# Mutating a nanobody against a RelE/ParE family toxin

The target is a type II toxin-antitoxin system RelE/ParE family toxin from Chloracidobacterium sp.

Target sequence: MKARFHRLERLELKSAVEYYNREEPGLGDIFGRIVREATSELRAEPQRWPVFEGRIRRYFLKKFRYVLLYAESQGSILVVAVMHSSRKPGYWKDRVD

Starting nanobody, numbered sequentially along the chain: QVQLVESGGGLVQAGGSLRLSCAASGRTDSIFAIGWFRQAPGKEREFVAAIIWDSGTTYYADSVKGRFTISRDNAKNTVYLQMNSLKPEDTAVYYCAAVLKLPIGLRRLSAYDYWGQGTQVTVSS

Modelled complex:
Amino acid sequence: MKARFHRLERLELKSAVEYYNREEPGLGDIFGRIVREATSELRAEPQRWPVFEGRIRRYFLKKFRYVLLYAESQGSILVVAVMHSSRKPGYWKDRVD
Amino acid sequence: QVQLVESGGGLVQAGGSLRLSCAASGRTDSIFAIGWFRQAPGKEREFVAAIIWDSGTTYYADSVKGRFTISRDNAKNTVYLQMNSLKPEDTAVYYCAAVLKLPIGLRRLSAYDYWGQGTQVTVSS
């Protein structure tokens, strides 16, 4: 299944990668790779993880305290957010069509 | 769920070398990173070095770069801190720490969930 990414999710990913790279060189690159690996799992098994709210499902990243929020739409996956697990849910609701 | 035991501390003359060990047990397959921290009397605990468990990628505090080497023995679930060219300012209690799921940066104390009891290193002039 193909994956699409919301523009604001792309900015969240970039910000997290930049944060971890500022903390330690190369750490953000590890974060980015783990997000790409998670996205591949979502594409292979889009319904494996439970619905969190509406059509939004949550994938908790391995090794980082972040979550991917995604939905299946029109035969593809839309990744709507990459958020730190401590953030309040709901700020991403305008990203789902 | 993870237990950490440090060993190898002791008294050493300035310019000498010492190797610390951190033996990990329990759910070691879930470890993301092991870090070494140290605390001198009257000072805050500070970052020394860290190693990413699976990749072996290492990070060092500026004050120890070129003198200290962190490494992992894949067969023993043990992390080492080789300390060369020791100085009196390296005198501290050394702690190893582990994180399973990284919340923030690796040099931060609050990133680490599990801590050892510490081992004393004393460097005499």

All structures and binding outcomes here are computed predictions, and none has been measured.

## Trial 1: P103D

Is the P103D variant an improvement over the starting design?

Prediction: Yes, a large improvement. With Pro103 in CDR3, the nanobody has no reliably modelled position on the target. Asp103 hydrogen-bonds through its backbone to the target's Tyr20, rests against Arg65 and forms a hydrogen bond with His84. Replacing proline frees a backbone NH and relaxes the loop, and a short acidic side chain plausibly suits the arginine and histidine beside it. P103D is carried forward.

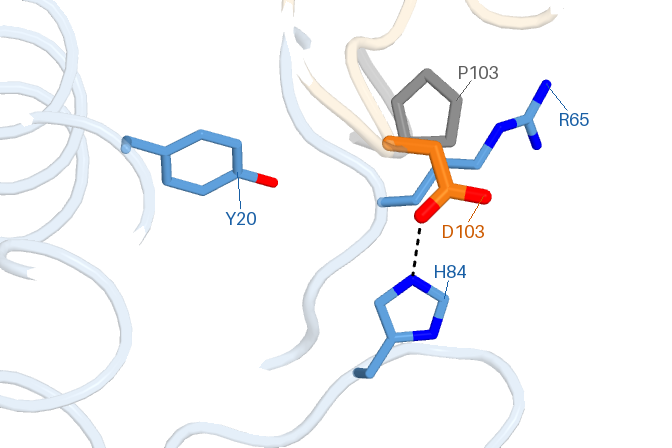
P103D with the target's Tyr20, Arg65 and His84; in the close-ups the old side chain is gray, the new one orange and target residues blue. In every panel, a dashed line is a polar contact in that particular model; the text follows the consensus of the predictions, so the two can differ.

## Trial 2: D113M

How does the D113M variant bind compared with the best design so far?

Prediction: About as well. Asp113, in CDR3, only grazes the target's Arg65, and Met113 makes no lasting contact. The negative charge seems to contribute little in this design, and a hydrophobic replacement finds nothing to grip. Asp113 stays.

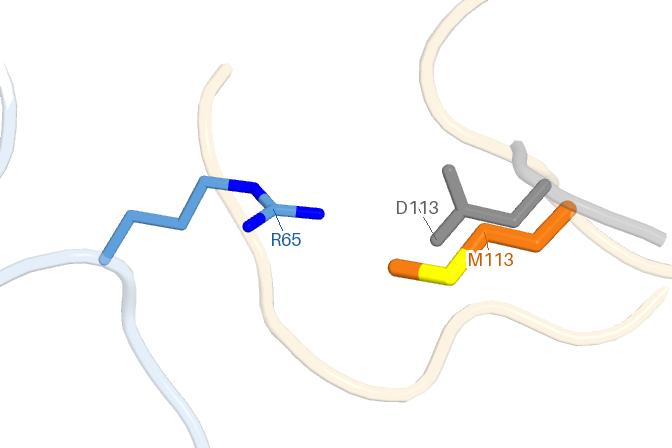
D113M with the target's Arg65.

## Trial 3: I31Y

Is it true that I31Y would leave binding unaffected?

Prediction: Yes, essentially unaffected. Ile31, in CDR1, hydrogen-bonds to the target's Lys63 through its backbone, and Tyr31 does the same. The aromatic ring adds no contact of its own, and the mutation is not kept.

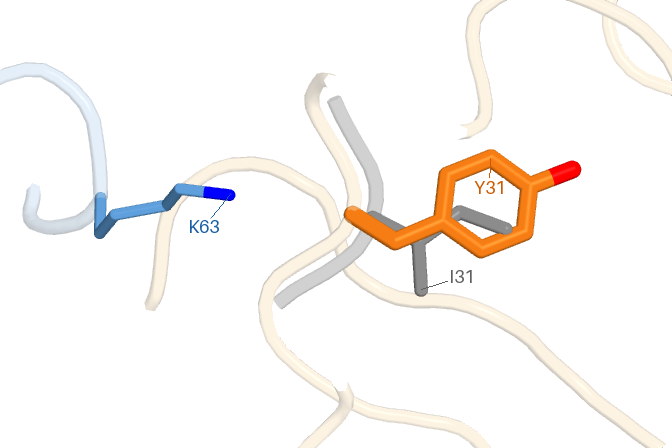
I31Y with the target's Lys63.

## Trial 4: I31V

Is binding weaker or stronger after I31V?

Prediction: Neither; it is essentially the same. Val31 preserves the backbone hydrogen bond to the target's Lys63. With a larger and a smaller side chain both tolerated, this position appears to work through its main chain. Ile31 stays.

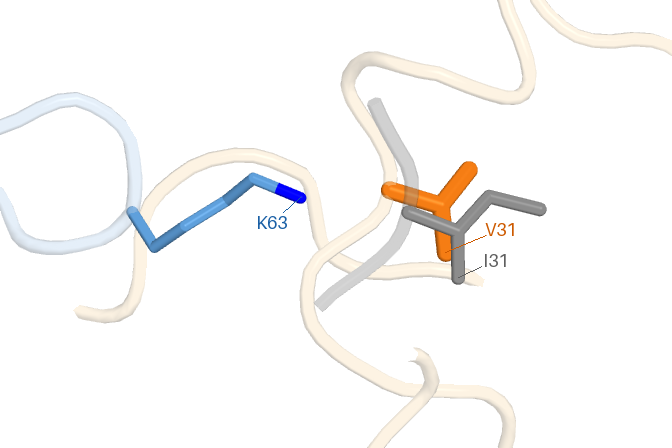
I31V with the target's Lys63.

## Trial 5: R108E

Is the R108E variant the better binder here?

Prediction: No, it is worse. Arg108, in CDR3, forms a salt bridge with Glu23 on a target helix, whereas Glu108 has no stable partner. Reversing the charge removes an attraction and probably adds repulsion from the acidic Glu23 and Glu24. Arg108 is retained.

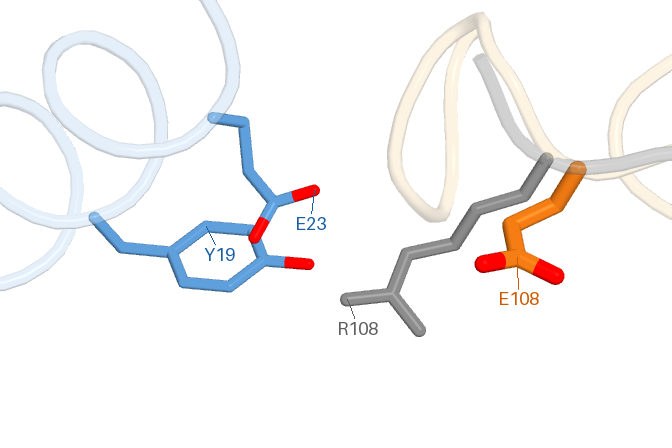
R108E with the target's Tyr19 and Glu23.

## Trial 6: I52E

Would I52E improve on the best design so far?

Prediction: No, it is a large step backward. Ile52, in CDR2, lies against the target's helical Ile30, a meeting of hydrophobic side chains. With Glu52, the complex can no longer be modelled with confidence. A likely reason is the cost of drawing a charged group out of water into nonpolar surroundings. Ile52 stays.

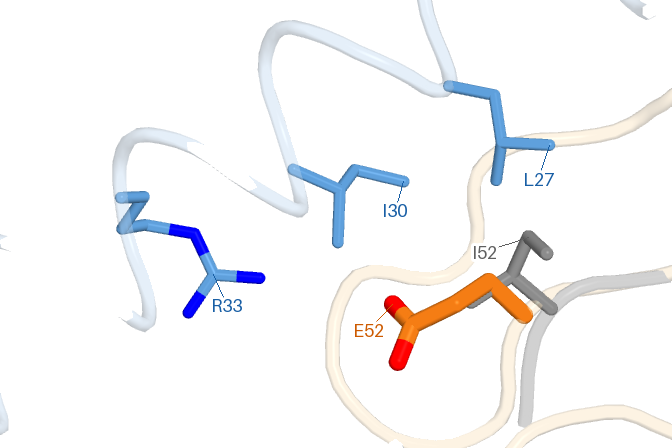
I52E with the target's Leu27, Ile30 and Arg33.

## Trial 7: L102Q

Is the L102Q variant an improvement over the best design so far?

Prediction: No, it is far worse. Leu102, in CDR3, nestles among the target's Tyr20, Leu27 and Phe64, while its backbone hydrogen-bonds to the backbone of Lys63 and Arg65. The Gln102 variant has no dependable binding position. Glutamine could in principle make the same backbone bonds, so the likelier problem is a polar amide in a hydrophobic patch. Leu102 is retained.

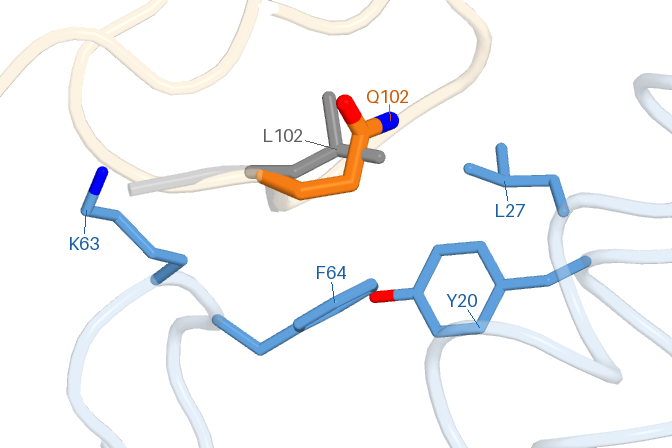
L102Q with the target's Tyr20, Leu27, Lys63 and Phe64.

## Trial 8: R108P

How does the R108P variant bind compared with the best design so far?

Prediction: Much more weakly. Proline cannot make Arg108's salt bridge to the target's Glu23, and the nanobody's placement becomes uncertain. Glutamate also lost that bridge but did less harm, which suggests that proline's rigid ring and missing NH disturb the shape of CDR3 as well. Arg108 stays.

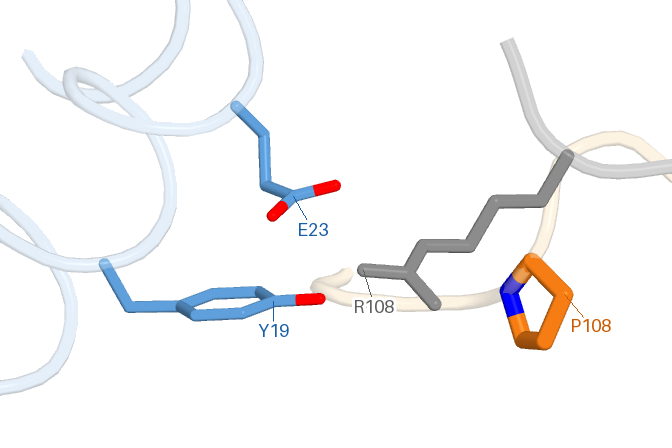
R108P, laid onto the earlier design's pose, with the target's Tyr19 and Glu23.

## Trial 9: D103Q

Is it true that D103Q would leave binding unaffected?

Prediction: No, binding drops. Gln103 keeps the backbone hydrogen bond to the target's Tyr20 and the contact with Arg65, but loses aspartate's hydrogen bond to His84. Elsewhere, the nanobody's Ser30 gains a backbone hydrogen bond to the target's Lys63, while its Asp54 loses a salt bridge to that lysine. A longer, neutral side chain seems a poorer match for Arg65 and His84, so Asp103 remains.

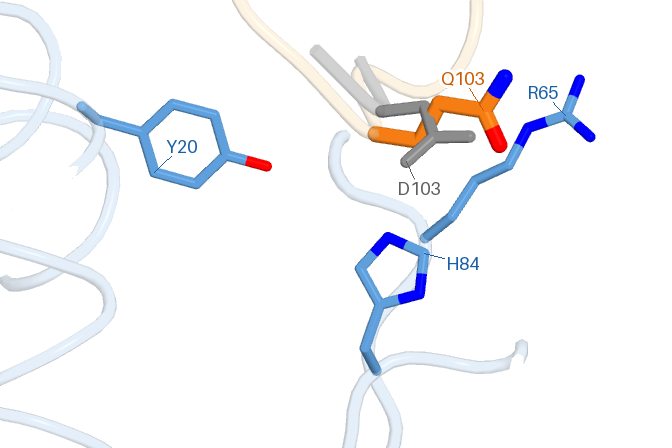
D103Q with the target's Tyr20, Arg65 and His84.

## Trial 10: K101I

Is binding weaker or stronger after K101I?

Prediction: Neither; it is about the same. Lys101, in CDR3, runs along a target loop, touching Lys62, Lys63 and Arg65 and hydrogen-bonding to the backbone of Leu61. Ile101 gives up that bond and sits against Phe64 and Arg65.

The nanobody's Asp103 gains a salt bridge to Arg65 and its Ser30 a backbone hydrogen bond to Lys63, while the Asp54 bridge to Lys63 disappears. These gains and losses may cancel. Lys101 stays.

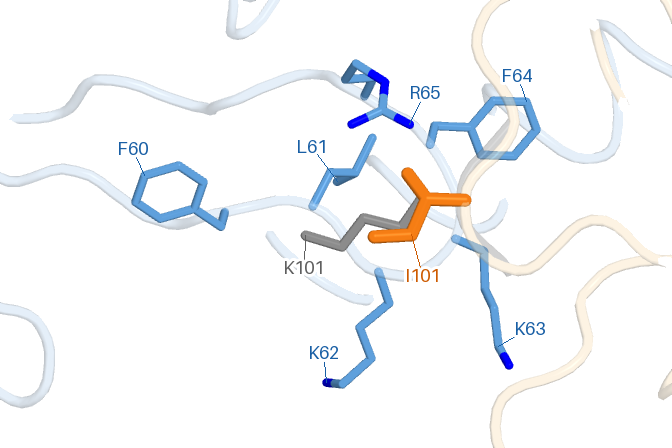
K101I with the target's Phe60 through Arg65.

## Trial 11: D103I

Is the D103I variant the better binder here?

Prediction: No, it is worse. Ile103 retains the backbone hydrogen bond to the target's Tyr20 and touches Arg65 and His84, but no longer hydrogen-bonds to the histidine. Again the nanobody's Ser30 gains its bond to Lys63 and Asp54 loses its bridge. Glutamine and isoleucine both lack aspartate's charge and its bond to His84, which suggests that filling the space is not enough. Asp103 is retained.

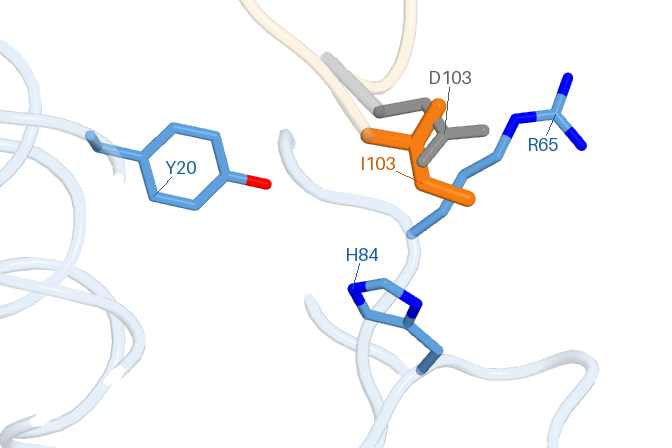
D103I with the target's Tyr20, Arg65 and His84.

## Trial 12: S30D

Would S30D improve on the best design so far?

Prediction: No, the two are roughly equal. Ser30, in CDR1, only brushes the target's Lys63, while Asp30 hydrogen-bonds to it through the backbone. An acid near a lysine may look promising, but no salt bridge forms, and the added bond brings no clear benefit. Ser30 stays.

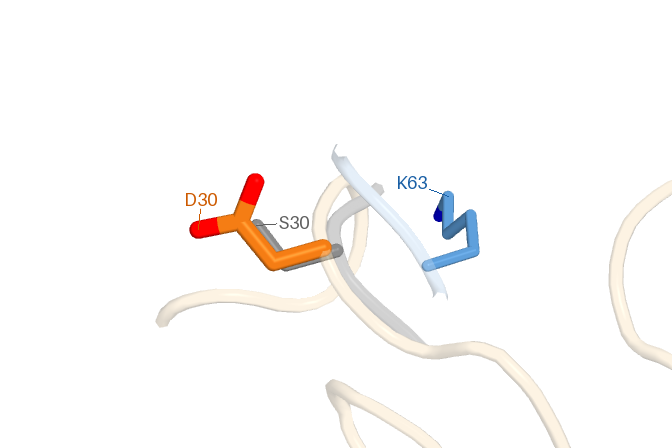
S30D with the target's Lys63.

## Trial 13: F32V

Is the F32V variant an improvement over the best design so far?

Prediction: No, it is a step backward. The ring of Phe32, in CDR1, reaches the target's Leu27, Ile30, Lys63 and Phe64, but the smaller Val32 touches only Lys63. CDR3 loses contacts too: Lys101 with the target's Lys62, Leu102 with Tyr20, and Leu106 with Leu27. The ring thus appears both to cover the hydrophobic patch and to help seat CDR3. Phe32 is retained.

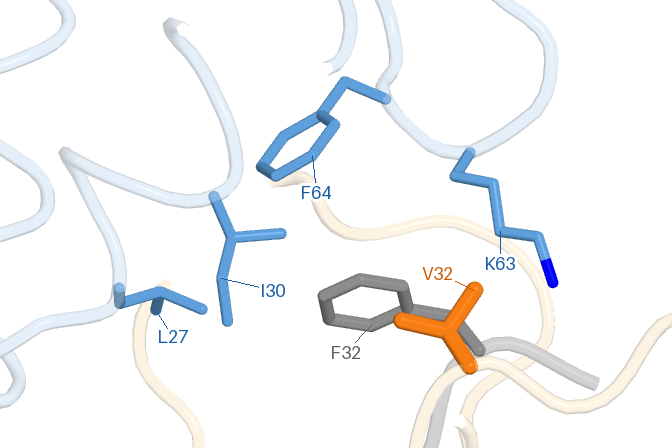
F32V with the target's Leu27, Ile30, Lys63 and Phe64.

## Trial 14: R107Q

How does the R107Q variant bind compared with the best design so far?

Prediction: More tightly. Arg107, in CDR3, leans on the target's Glu24 and forms a salt bridge with it. Gln107 instead hydrogen-bonds to Glu23 and, through its backbone, to Glu24. The nanobody also gains backbone hydrogen bonds from Lys101 to the target's Arg65 and from Leu106 to Glu24, though Ile52 loses touch with Ile30.

The shorter, neutral side chain may let CDR3 settle into a better hydrogen-bonding arrangement that outweighs the salt bridge. R107Q is carried forward.

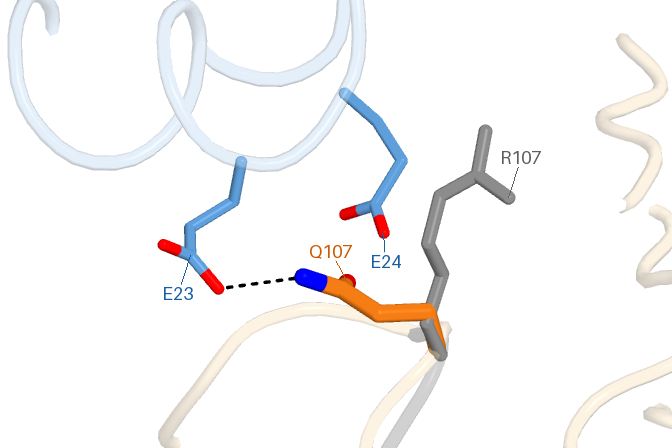
R107Q with the target's Glu23 and Glu24.

## Trial 15: K101L

Is it true that K101L would leave binding unaffected?

Prediction: Yes, essentially unaffected. Lys101 now lies along the target's Lys62 through Arg65, hydrogen-bonds to the backbone of Leu61 and uses its own backbone to bond to Arg65. Leu101 keeps only that last bond and the contact with Lys63. The contacts do not explain why so much can be lost without cost, though isoleucine was tolerated here too. Lys101 stays.

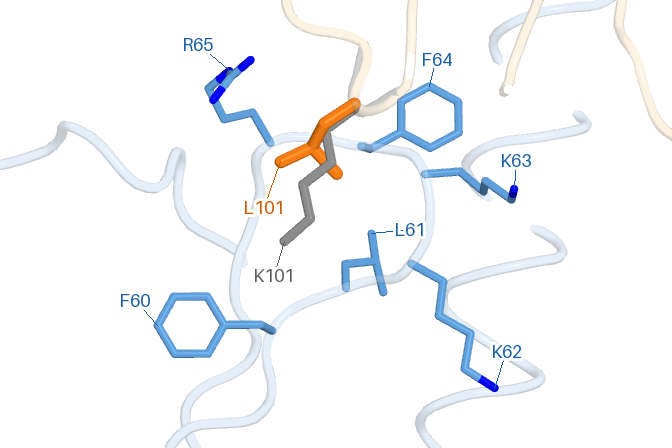
K101L with the target's Phe60 through Arg65.

## Trial 16: Y59W

Is binding weaker or stronger after Y59W?

Prediction: Stronger. Tyr59, in CDR2, rests on the target's Glu24 and Pro25 and hydrogen-bonds to the backbone of Pro25. Trp59 preserves that bond and the Glu24 contact, but lies against Leu27 in place of Pro25. Its larger ring probably helps by reaching the hydrophobic patch while still offering a hydrogen-bond donor. Y59W is carried forward.

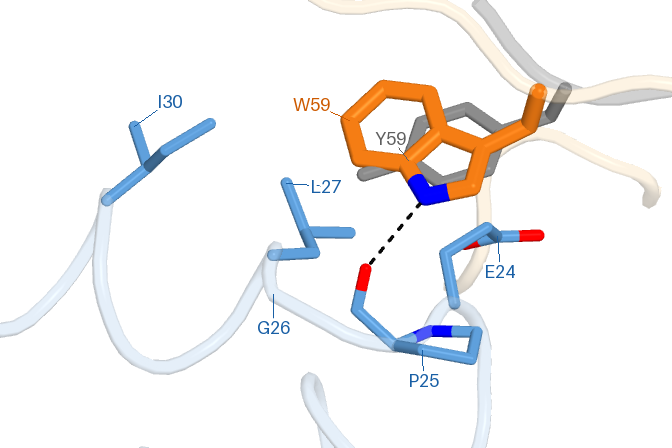
Y59W with the target's Glu24, Pro25, Gly26, Leu27 and Ile30.

## What this target wants from a binder

The best design overall combines Y59W/P103D/R107Q. It has a confidently modelled interface and is predicted to bind far better than the starting nanobody.

Final sequence: QVQLVESGGGLVQAGGSLRLSCAASGRTDSIFAIGWFRQAPGKEREFVAAIIWDSGTTWYADSVKGRFTISRDNAKNTVYLQMNSLKPEDTAVYYCAAVLKLDIGLQRLSAYDYWGQGTQVTVSS

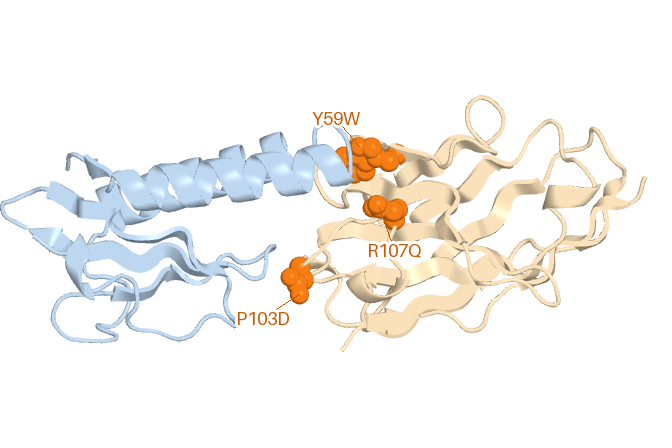
The whole final complex, with the target pale blue, the nanobody pale orange and the side chains that differ from the start as orange spheres.

The predictions favor hydrophobic cover for the target's Tyr20, Leu27, Ile30 and Phe64. The nanobody supplies it with leucine at 102, a large aromatic ring at 32 and tryptophan at 59, joined by Leu106.

Around that patch, they favor aspartate at 103 beside the target's Arg65 and His84, with glutamine at 107 and arginine at 108 facing Glu23 and Glu24. Backbone hydrogen bonds fasten CDR1 to the target's Lys63, and CDR3 to Tyr19, Tyr20, Glu24, Lys63 and Arg65. Nanobody positions 30, 31, 101 and 113 tolerate the replacements tried, although Asp113 does form a salt bridge with Arg65 in the final model.

The predictions argue against proline at 103 or 108, a negative charge at 52 or 108, a polar side chain at 102, a small one at 32, and neutral substitutes for Asp103.